Client: The target is tRNA-specific adenosine deaminase, with this sequence: MNLEDSYDDNYFMKKALQEAEMALEKGEVPVGAVIVIDNRVIARGHNLTETLNDVTAHAEMQAITAAANFLGGKYLKNCTLYVTLEPCQMCAGALYWSQISNIVYGARDEDRGCIKLNTKLHPKTVMKGGIMAEEASNLLKQFFIQKRNLN

The starting minibinder is: DLEELRRLEKEFLRLDGMAEGYNREYLATFKQGSSKANQEKMVKLTLQEHDAVHEAAKVKDKILALRAARAAQ

Predicted structure:
Amino acid sequence: MNLEDSYDDNYFMKKALQEAEMALEKGEVPVGAVIVIDNRVIARGHNLTETLNDVTAHAEMQAITAAANFLGGKYLKNCTLYVTLEPCQMCAGALYWSQISNIVYGARDEDRGCIKLNTKLHPKTVMKGGIMAEEASNLLKQFFIQKRNLN
Amino acid sequence: DLEELRRLEKEFLRLDGMAEGYNREYLATFKQGSSKANQEKMVKLTLQEHDAVHEAAKVKDKILALRAARAAQ
Repeated sequence: MNLEDSYDDNYFMKKALQEAEMALEKGEVPVGAVIVIDNRVIARGHNLTETLNDVTAHAEMQAITAAANFLGGKYLKNCTLYVTLEPCQMCAGALYWSQISNIVYGARDEDRGCIKLNTKLHPKTVMKGGIMAEEASNLLKQFFIQKRNLN
Repeated sequence: DLEELRRLEKEFLRLDGMAEGYNREYLATFKQGSSKANQEKMVKLTLQEHDAVHEAAKVKDKILALRAARAAQ
């Protein structure tokens, strides 16, 4: 039994991808997120901007709010966000205020992602990407193809 | 020593299987619709899954420590 791959970044990104697939089934942009502390998923969320009529209802925002509620506090220190798409400027700002320790993203967002826009993260936040990036990108491509076909 | 390793490996598989079961039920509940009852059930299943994963991770640490100790002999 090889245990060293158990509960790693791929494991938690798969959970975020499950949320993204749920968004896709609802006709939402397929972005999903989970927040993890001590190998425990304490929050799950996906894009709900159309469902809630709320342009700020991104996967990260849903997950941040749920994690804060679970912890009984506003700061997400020692937490890791797994999100299928690179956070945008708005969500990077929310993550800054949350003081989250780690951000792991799947696909890059060349247009709206926080990296290209030079959006600041909290100084103690570490960010990395590329975890299951192809799978995350394929969900996004599937969504935009479906949108074009629906007219 | 070897017997303890086998016991821990069985316990890990049991806990990991429970976690996987809660995840499957979460996904199945999502497909049943967005009722308030279903949303509450999905939150409960997330917490049950995270408890099982937490316990499985503790067992994983014990297995890895025991394997490391045996390899150093």

Consultant: All the structures and binding outcomes we discuss are computed, and none is measured.

Client: The first round makes two replacements in the binder, Tyr26→Asp and Glu49→Tyr. What happens?

Consultant: The result is a far poorer predicted binder, so the starting design remains the current lead. Tyr26, on the binder's first helix, hydrogen-bonds to target Glu19 and rests against Met22 and Arg44. Glu49, on its second helix, forms salt bridges with target Lys15 and Arg44. The variant has no reliable placement, so its contacts are unknown, but aspartate may repel Glu19.

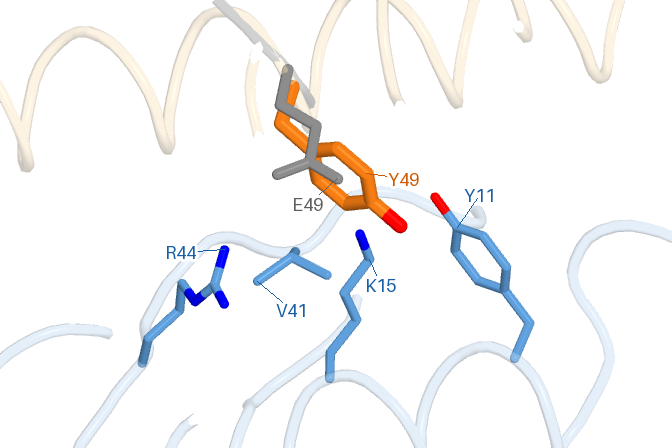
Glu49→Tyr overlaid on the earlier design's pose, with the old side chain gray, the new one orange, and target Tyr11, Lys15, Val41 and Arg44 blue. The close-ups each come from a single predicted structure, whose polar contacts are dashed; the description keeps to bonds found in a majority of the models.

Client: What about Asn23→His with His54→Glu?

Consultant: This too is a far poorer predicted binder than the current lead. Binder Asn23, on the first helix, hydrogen-bonds to target Lys15, Gln18 and Arg44, while binder His54, on the second, lies against target Arg40. A ring may fit badly into Asn23's polar network, though either replacement could be responsible.

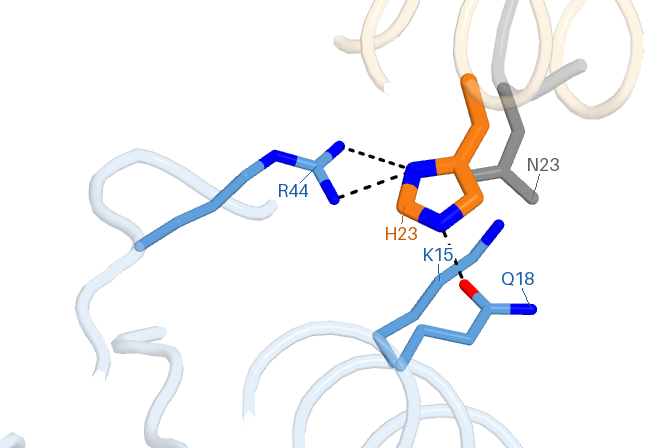
Asn23→His beside target Lys15, Gln18 and Arg44.

Client: And Glu9→Asp with Leu64→Gln?

Consultant: They give a poorer predicted binder. Binder Glu9 touches target Met1, and binder Leu64 only grazes target Leu3 and Glu4. Such light contacts don't readily explain the decline.

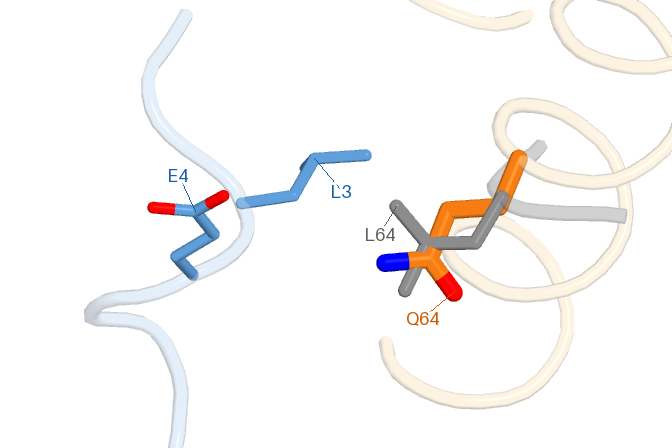
Leu64→Gln near target Leu3 and Glu4.

Client: How do Asn23→Leu and Tyr26→Val fare?

Consultant: That design is a much poorer predicted binder. Neither new side chain can hydrogen-bond, so the likely cost is losing the links to target Lys15, Gln18, Glu19 and Arg44. Valine also offers target Met22 less surface.

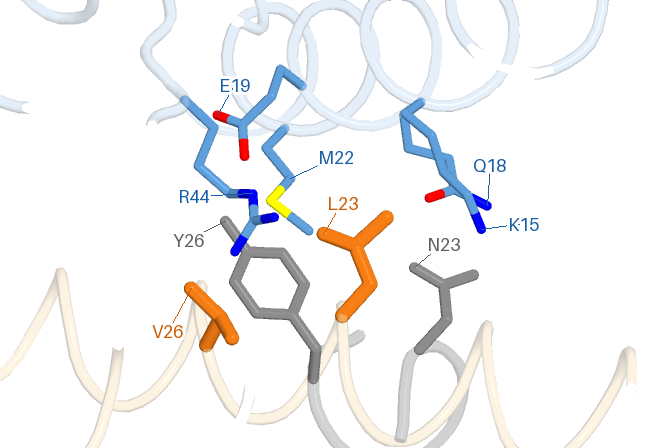
Asn23→Leu and Tyr26→Val with target Lys15, Gln18, Glu19, Met22 and Arg44.

Client: What follows from Phe12→Arg and Arg67→Pro?

Consultant: A far poorer predicted binder. Phe12, on the binder's first helix, nestles among target Met1, Leu3 and Tyr7, a greasy patch that probably disfavors charge. Arg67, late in the second helix, hydrogen-bonds to the backbone of target Met1. Proline cannot do that and may distort the helix.

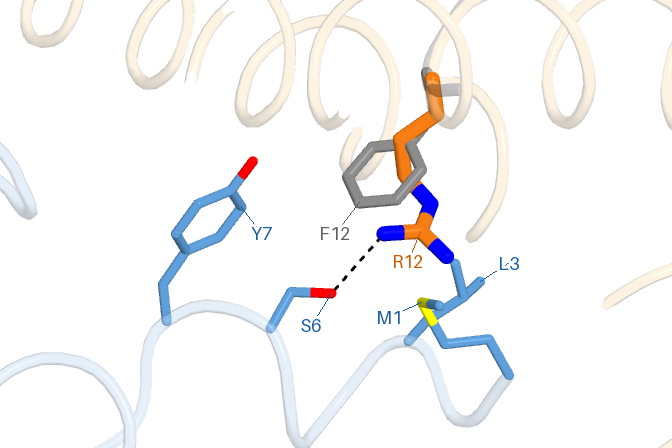
Phe12→Arg with target Met1, Leu3, Ser6 and Tyr7.

Client: What do Val53→Trp and Ala57→Tyr do?

Consultant: They make a much poorer predicted binder. Both original side chains are small and sit on the second helix against target Tyr7. Two large rings plausibly crowd it, though no dependable structure confirms this.

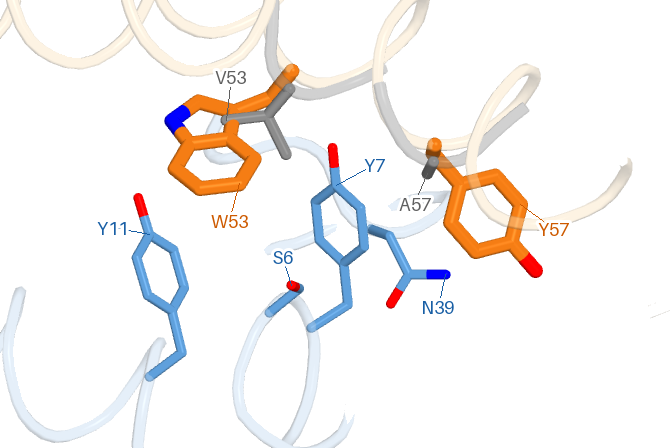
Val53→Trp and Ala57→Tyr with target Ser6, Tyr7, Tyr11 and Asn39.

Client: And the round with Asp16→Asn and Arg67→Val?

Consultant: It yields a poorer predicted binder. Asp16, on the binder's first helix, hydrogen-bonds to target Tyr7, and neutral asparagine may accept that bond less well. Valine cannot reproduce arginine's bond to target Met1.

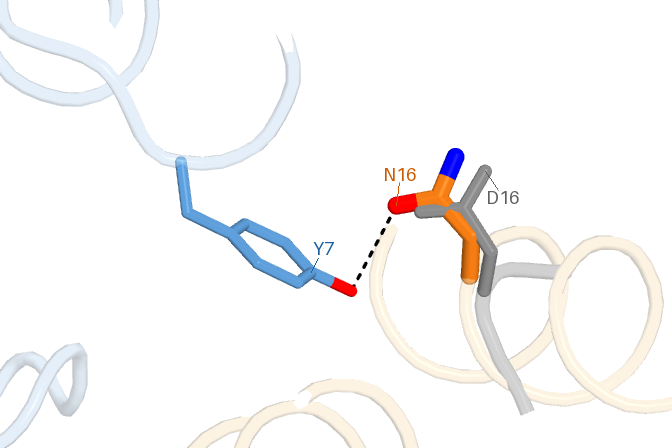
Asp16→Asn beside target Tyr7.

Client: What about Glu49→Trp with Arg67→Trp?

Consultant: This is a comparable predicted binder, and the current lead stays. Binder Trp49 gives up the salt bridges but hydrogen-bonds to target Tyr11 and lies against it, Lys15, Val41 and Arg44. Binder Trp67 trades the bond to target Met1 for packing against Leu3. Elsewhere, binder Glu20 gains polar links to target Tyr11 and Lys15, and binder Thr46 hydrogen-bonds to target Arg44. The gains seem to offset the losses.

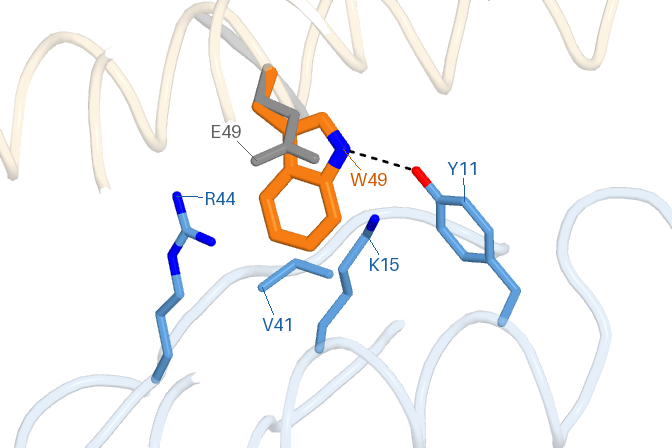
Glu49→Trp with target Tyr11, Lys15, Val41 and Arg44.

Client: How about Leu13→Val with Asp16→Asn?

Consultant: The pair gives a poorer predicted binder. Binder Leu13 touches target Met1, which shorter valine may not reach. Asp16→Asn has now appeared in two declines, suggesting that target Tyr7 prefers a charged partner, but neither round isolates it.

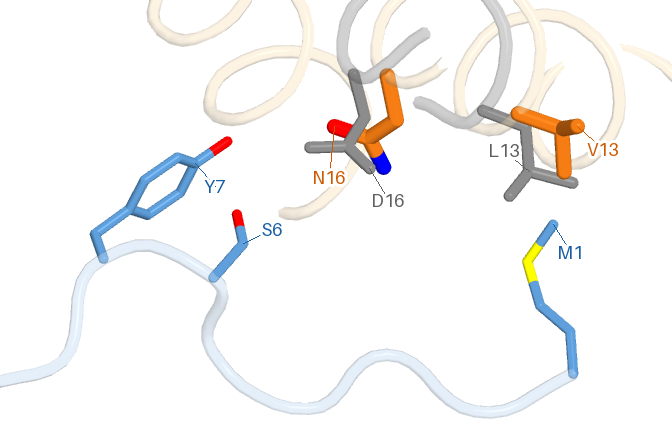
Asp16→Asn and Leu13→Val with target Met1, Ser6 and Tyr7.

Client: And Tyr26→Asp with His50→Trp?

Consultant: That is a far poorer predicted binder. Aspartate again removes the ring lying against target Met22 and Arg44. His50, on the binder's second helix, fits against target Arg40, Val41 and Phe70, where tryptophan may be too bulky.

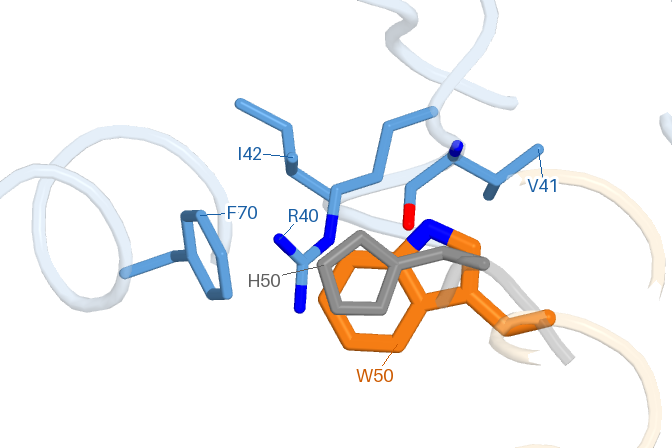
His50→Trp with target Arg40, Val41, Ile42 and Phe70.

Client: What comes of Leu13→Met and Tyr26→Trp?

Consultant: A much poorer predicted binder, although both replacements look conservative. Tryptophan is larger and lacks tyrosine's hydroxyl for target Glu19, so being aromatic may not suffice. Methionine's effect near target Met1 cannot be separated out.

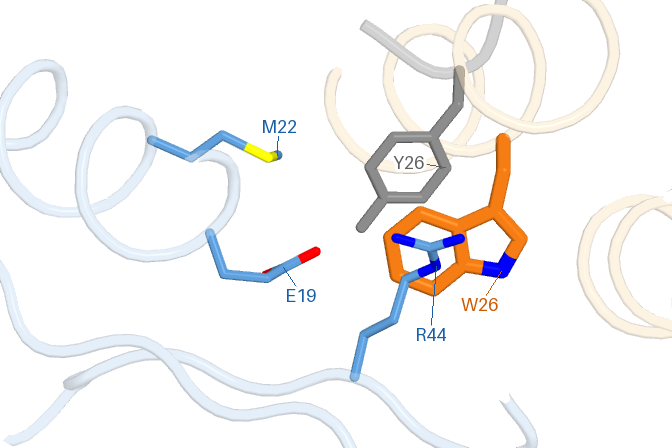
Tyr26→Trp with target Glu19, Met22 and Arg44.

Client: And Phe12→Lys with Asp16→Ser?

Consultant: The variant is a poorer predicted binder. Both original residues engage target Tyr7. Lysine probably covers that hydrophobic patch less well, and serine may be too short for the hydrogen bond.

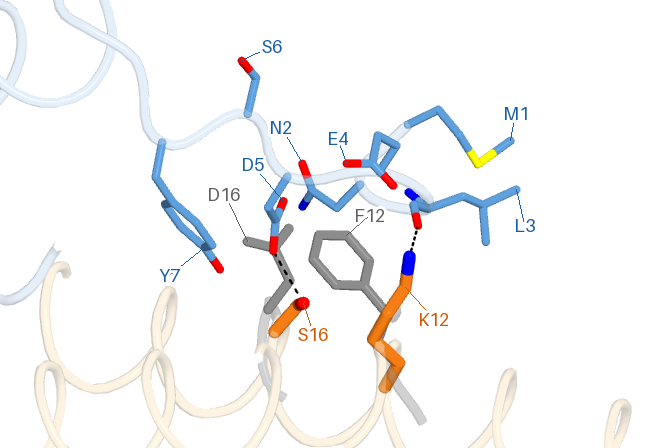
Phe12→Lys and Asp16→Ser with target residues Met1 through Tyr7.

Client: How do Lys60→Gln and Arg67→Glu turn out?

Consultant: They produce a far poorer predicted binder. Lys60, on the binder's second helix, lies along target Leu3 and Ser6 and hydrogen-bonds to their backbones. Glutamine may fall short, and glutamate cannot donate arginine's bond to target Met1.

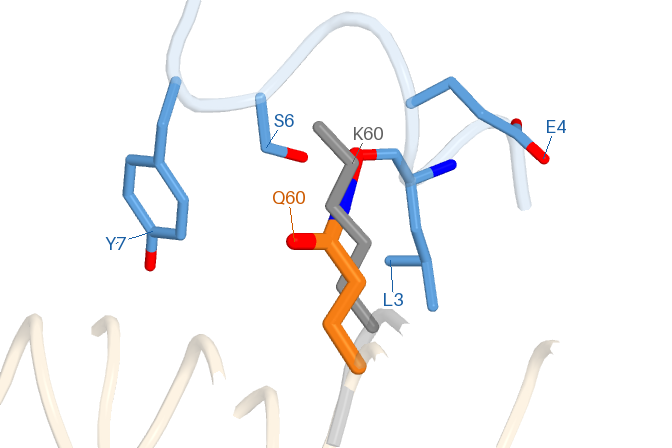
Lys60→Gln with target Leu3, Glu4, Ser6 and Tyr7.

Client: What about Phe12→Leu with Lys31→Ile?

Consultant: It is a much poorer predicted binder. Leucine stays hydrophobic but has less surface for target Met1, Leu3 and Tyr7. Isoleucine, late in the first helix, cannot keep lysine's salt bridge to target Glu25. Either loss could matter.

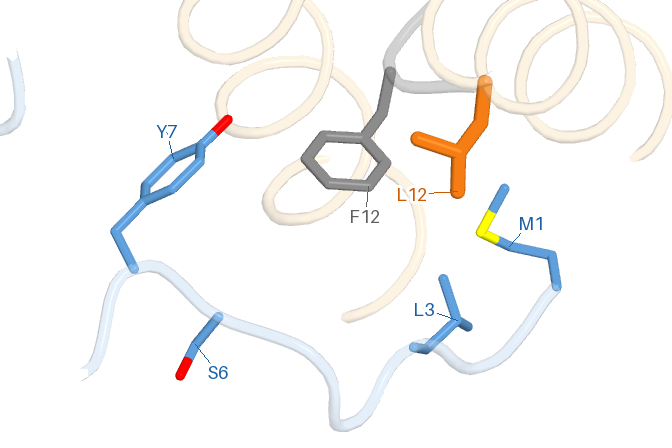
Phe12→Leu with target Met1, Leu3, Ser6 and Tyr7.

Client: And Thr46→Ala with Lys60→Asn?

Consultant: Again, a far poorer predicted binder. Binder Thr46 rests against target Arg44, and alanine trims that surface. Asparagine, like glutamine earlier, may lack the reach for the target backbone at Leu3 and Ser6.

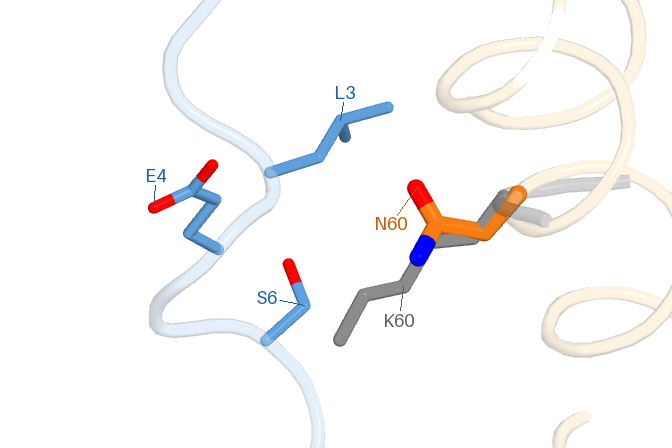
Lys60→Asn overlaid on the earlier design's pose, with target Leu3, Glu4 and Ser6.

Client: What do Ala19→Gly and Ser34→Asp do?

Consultant: They give a better predicted binder, which becomes the current lead. Position 19, on the binder's first helix, has no consistent target contact before or after. Ser34, in the binder's loop, has none either, but Asp34 forms a salt bridge with target Lys26. Binder His54 also gains a hydrogen bond to target Arg40. The added charge pair may help, though glycine's share is unknown.

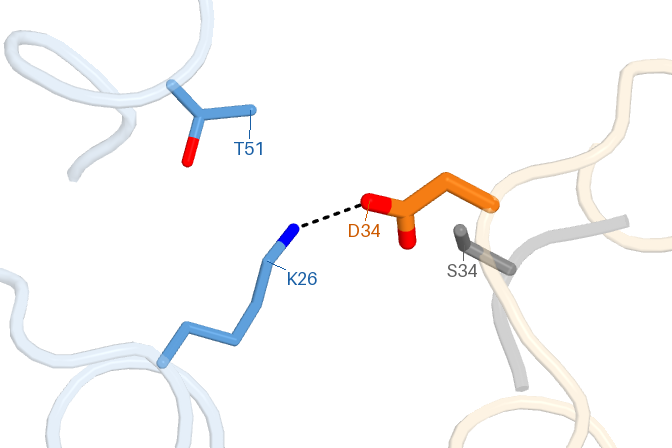
Ser34→Asp with target Lys26 and Thr51.

Client: Building on that design, what about Gly17→Ser and His50→Ala?

Consultant: This is a far better predicted binder and takes over as the current lead. Binder position 17 makes no lasting target contact either way, though serine may steady the first helix. Binder His50 touches target Arg40 and Val41 and hydrogen-bonds to the latter's backbone, whereas Ala50 only touches Arg40. Binder Asp51 gains a salt bridge to that arginine, while binder Lys60 loses its bond to target Leu3. Alanine may leave room for the new charge pair, but neither replacement is tested alone.

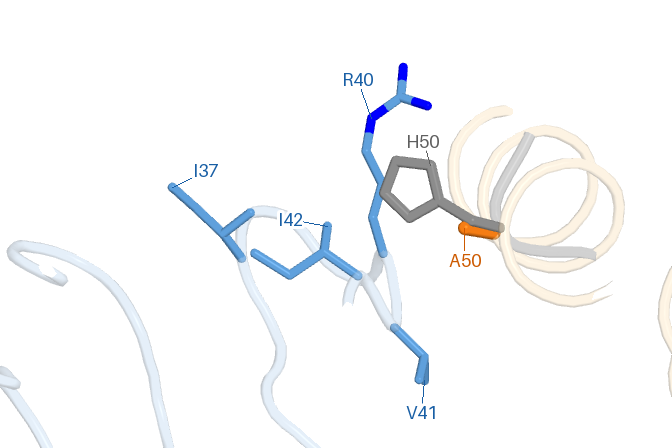
His50→Ala with target Ile37, Arg40, Val41 and Ile42.

Client: How do Leu27→Asn and His54→Asn compare with that?

Consultant: They make a poorer predicted binder and are dropped. Binder Leu27 rests against target Gln18, while Asn27 only brushes Gln18, Met22 and Arg44. Binder Asn54 keeps histidine's bond to the backbone of target Asp38 and still touches Arg40, but no longer hydrogen-bonds to it. Binder Lys60 regains its bond to target Leu3, apparently too little to compensate.

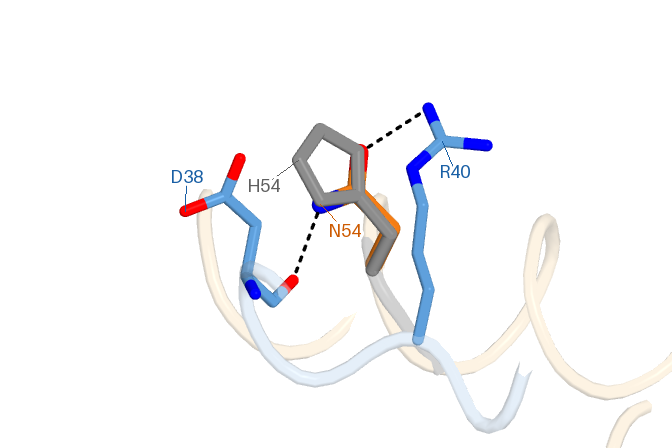
His54→Asn with target Asp38 and Arg40.

Client: And Glu20→Pro with Glu49→Met?

Consultant: The outcome is a far poorer predicted binder. In the current lead, both glutamates form salt bridges with target Lys15, and Glu49 also pairs with target Arg44. Both charges disappear, and proline may kink the first helix. Since the Trp49 variant holds level, losing that position's charge is unlikely to be the whole explanation.

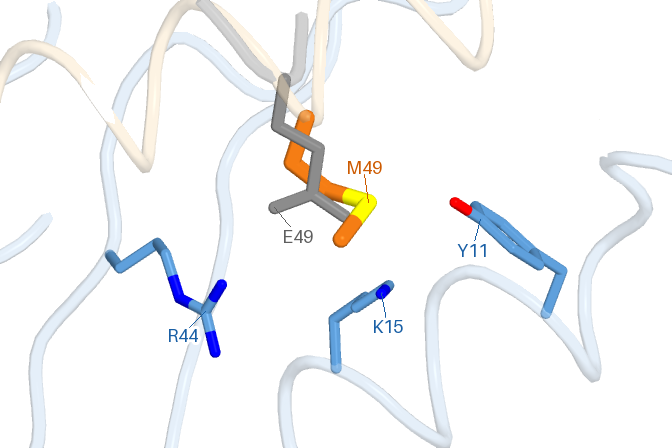
Glu49→Met overlaid on the earlier design's pose, with target Tyr11, Lys15 and Arg44.

Client: Which design is best overall?

Consultant: The one carrying Gly17→Ser, Ala19→Gly, Ser34→Asp and His50→Ala. It is a far better predicted binder than the start, with a confidently modelled interface: DLEELRRLEKEFLRLDSMGEGYNREYLATFKQGDSKANQEKMVKLTLQEADAVHEAAKVKDKILALRAARAAQ

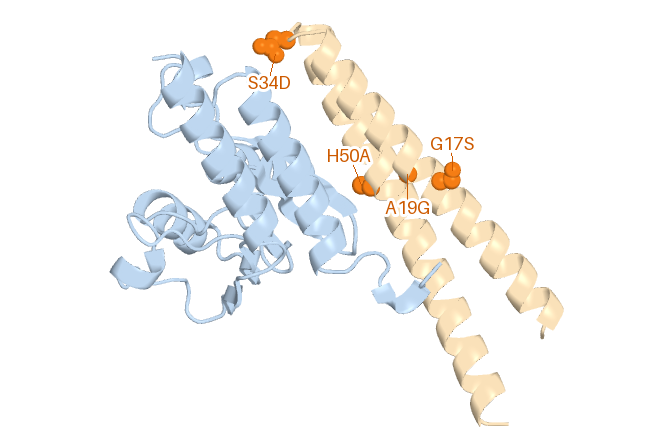
The final complex, with the target pale blue, the binder pale orange and side chains that differ from the start as orange spheres.

Client: What does this target want from a binder?

Consultant: Replacements come in pairs, so individual preferences are inferences. Around target Met1, Leu3, Ser6 and Tyr7, the predictions favor a binder with aromatic Phe12, hydrogen-bonding Asp16, compact Val53 and Ala57, and long Lys60. Along the target helix from Lys15 to Lys26, and at nearby Arg44, they favor the binder's polar Asn23, the ring and hydroxyl of Tyr26, hydrophobic Leu27 and Phe30, and complementary charges at Glu20, Lys31 and Glu49. Target Arg40 appears best served by small Ala50, acidic Asp51 and hydrogen-bonding His54.

Binder Asp34 accompanies an improvement, though its salt bridge is not among the final contacts, and tryptophans at binder positions 49 and 67 are tolerated together. The predictions discourage proline in the helices, large rings at binder positions 50, 53 and 57, positive charge at 12, shorter side chains at 60, and replacing Asn23 or Tyr26.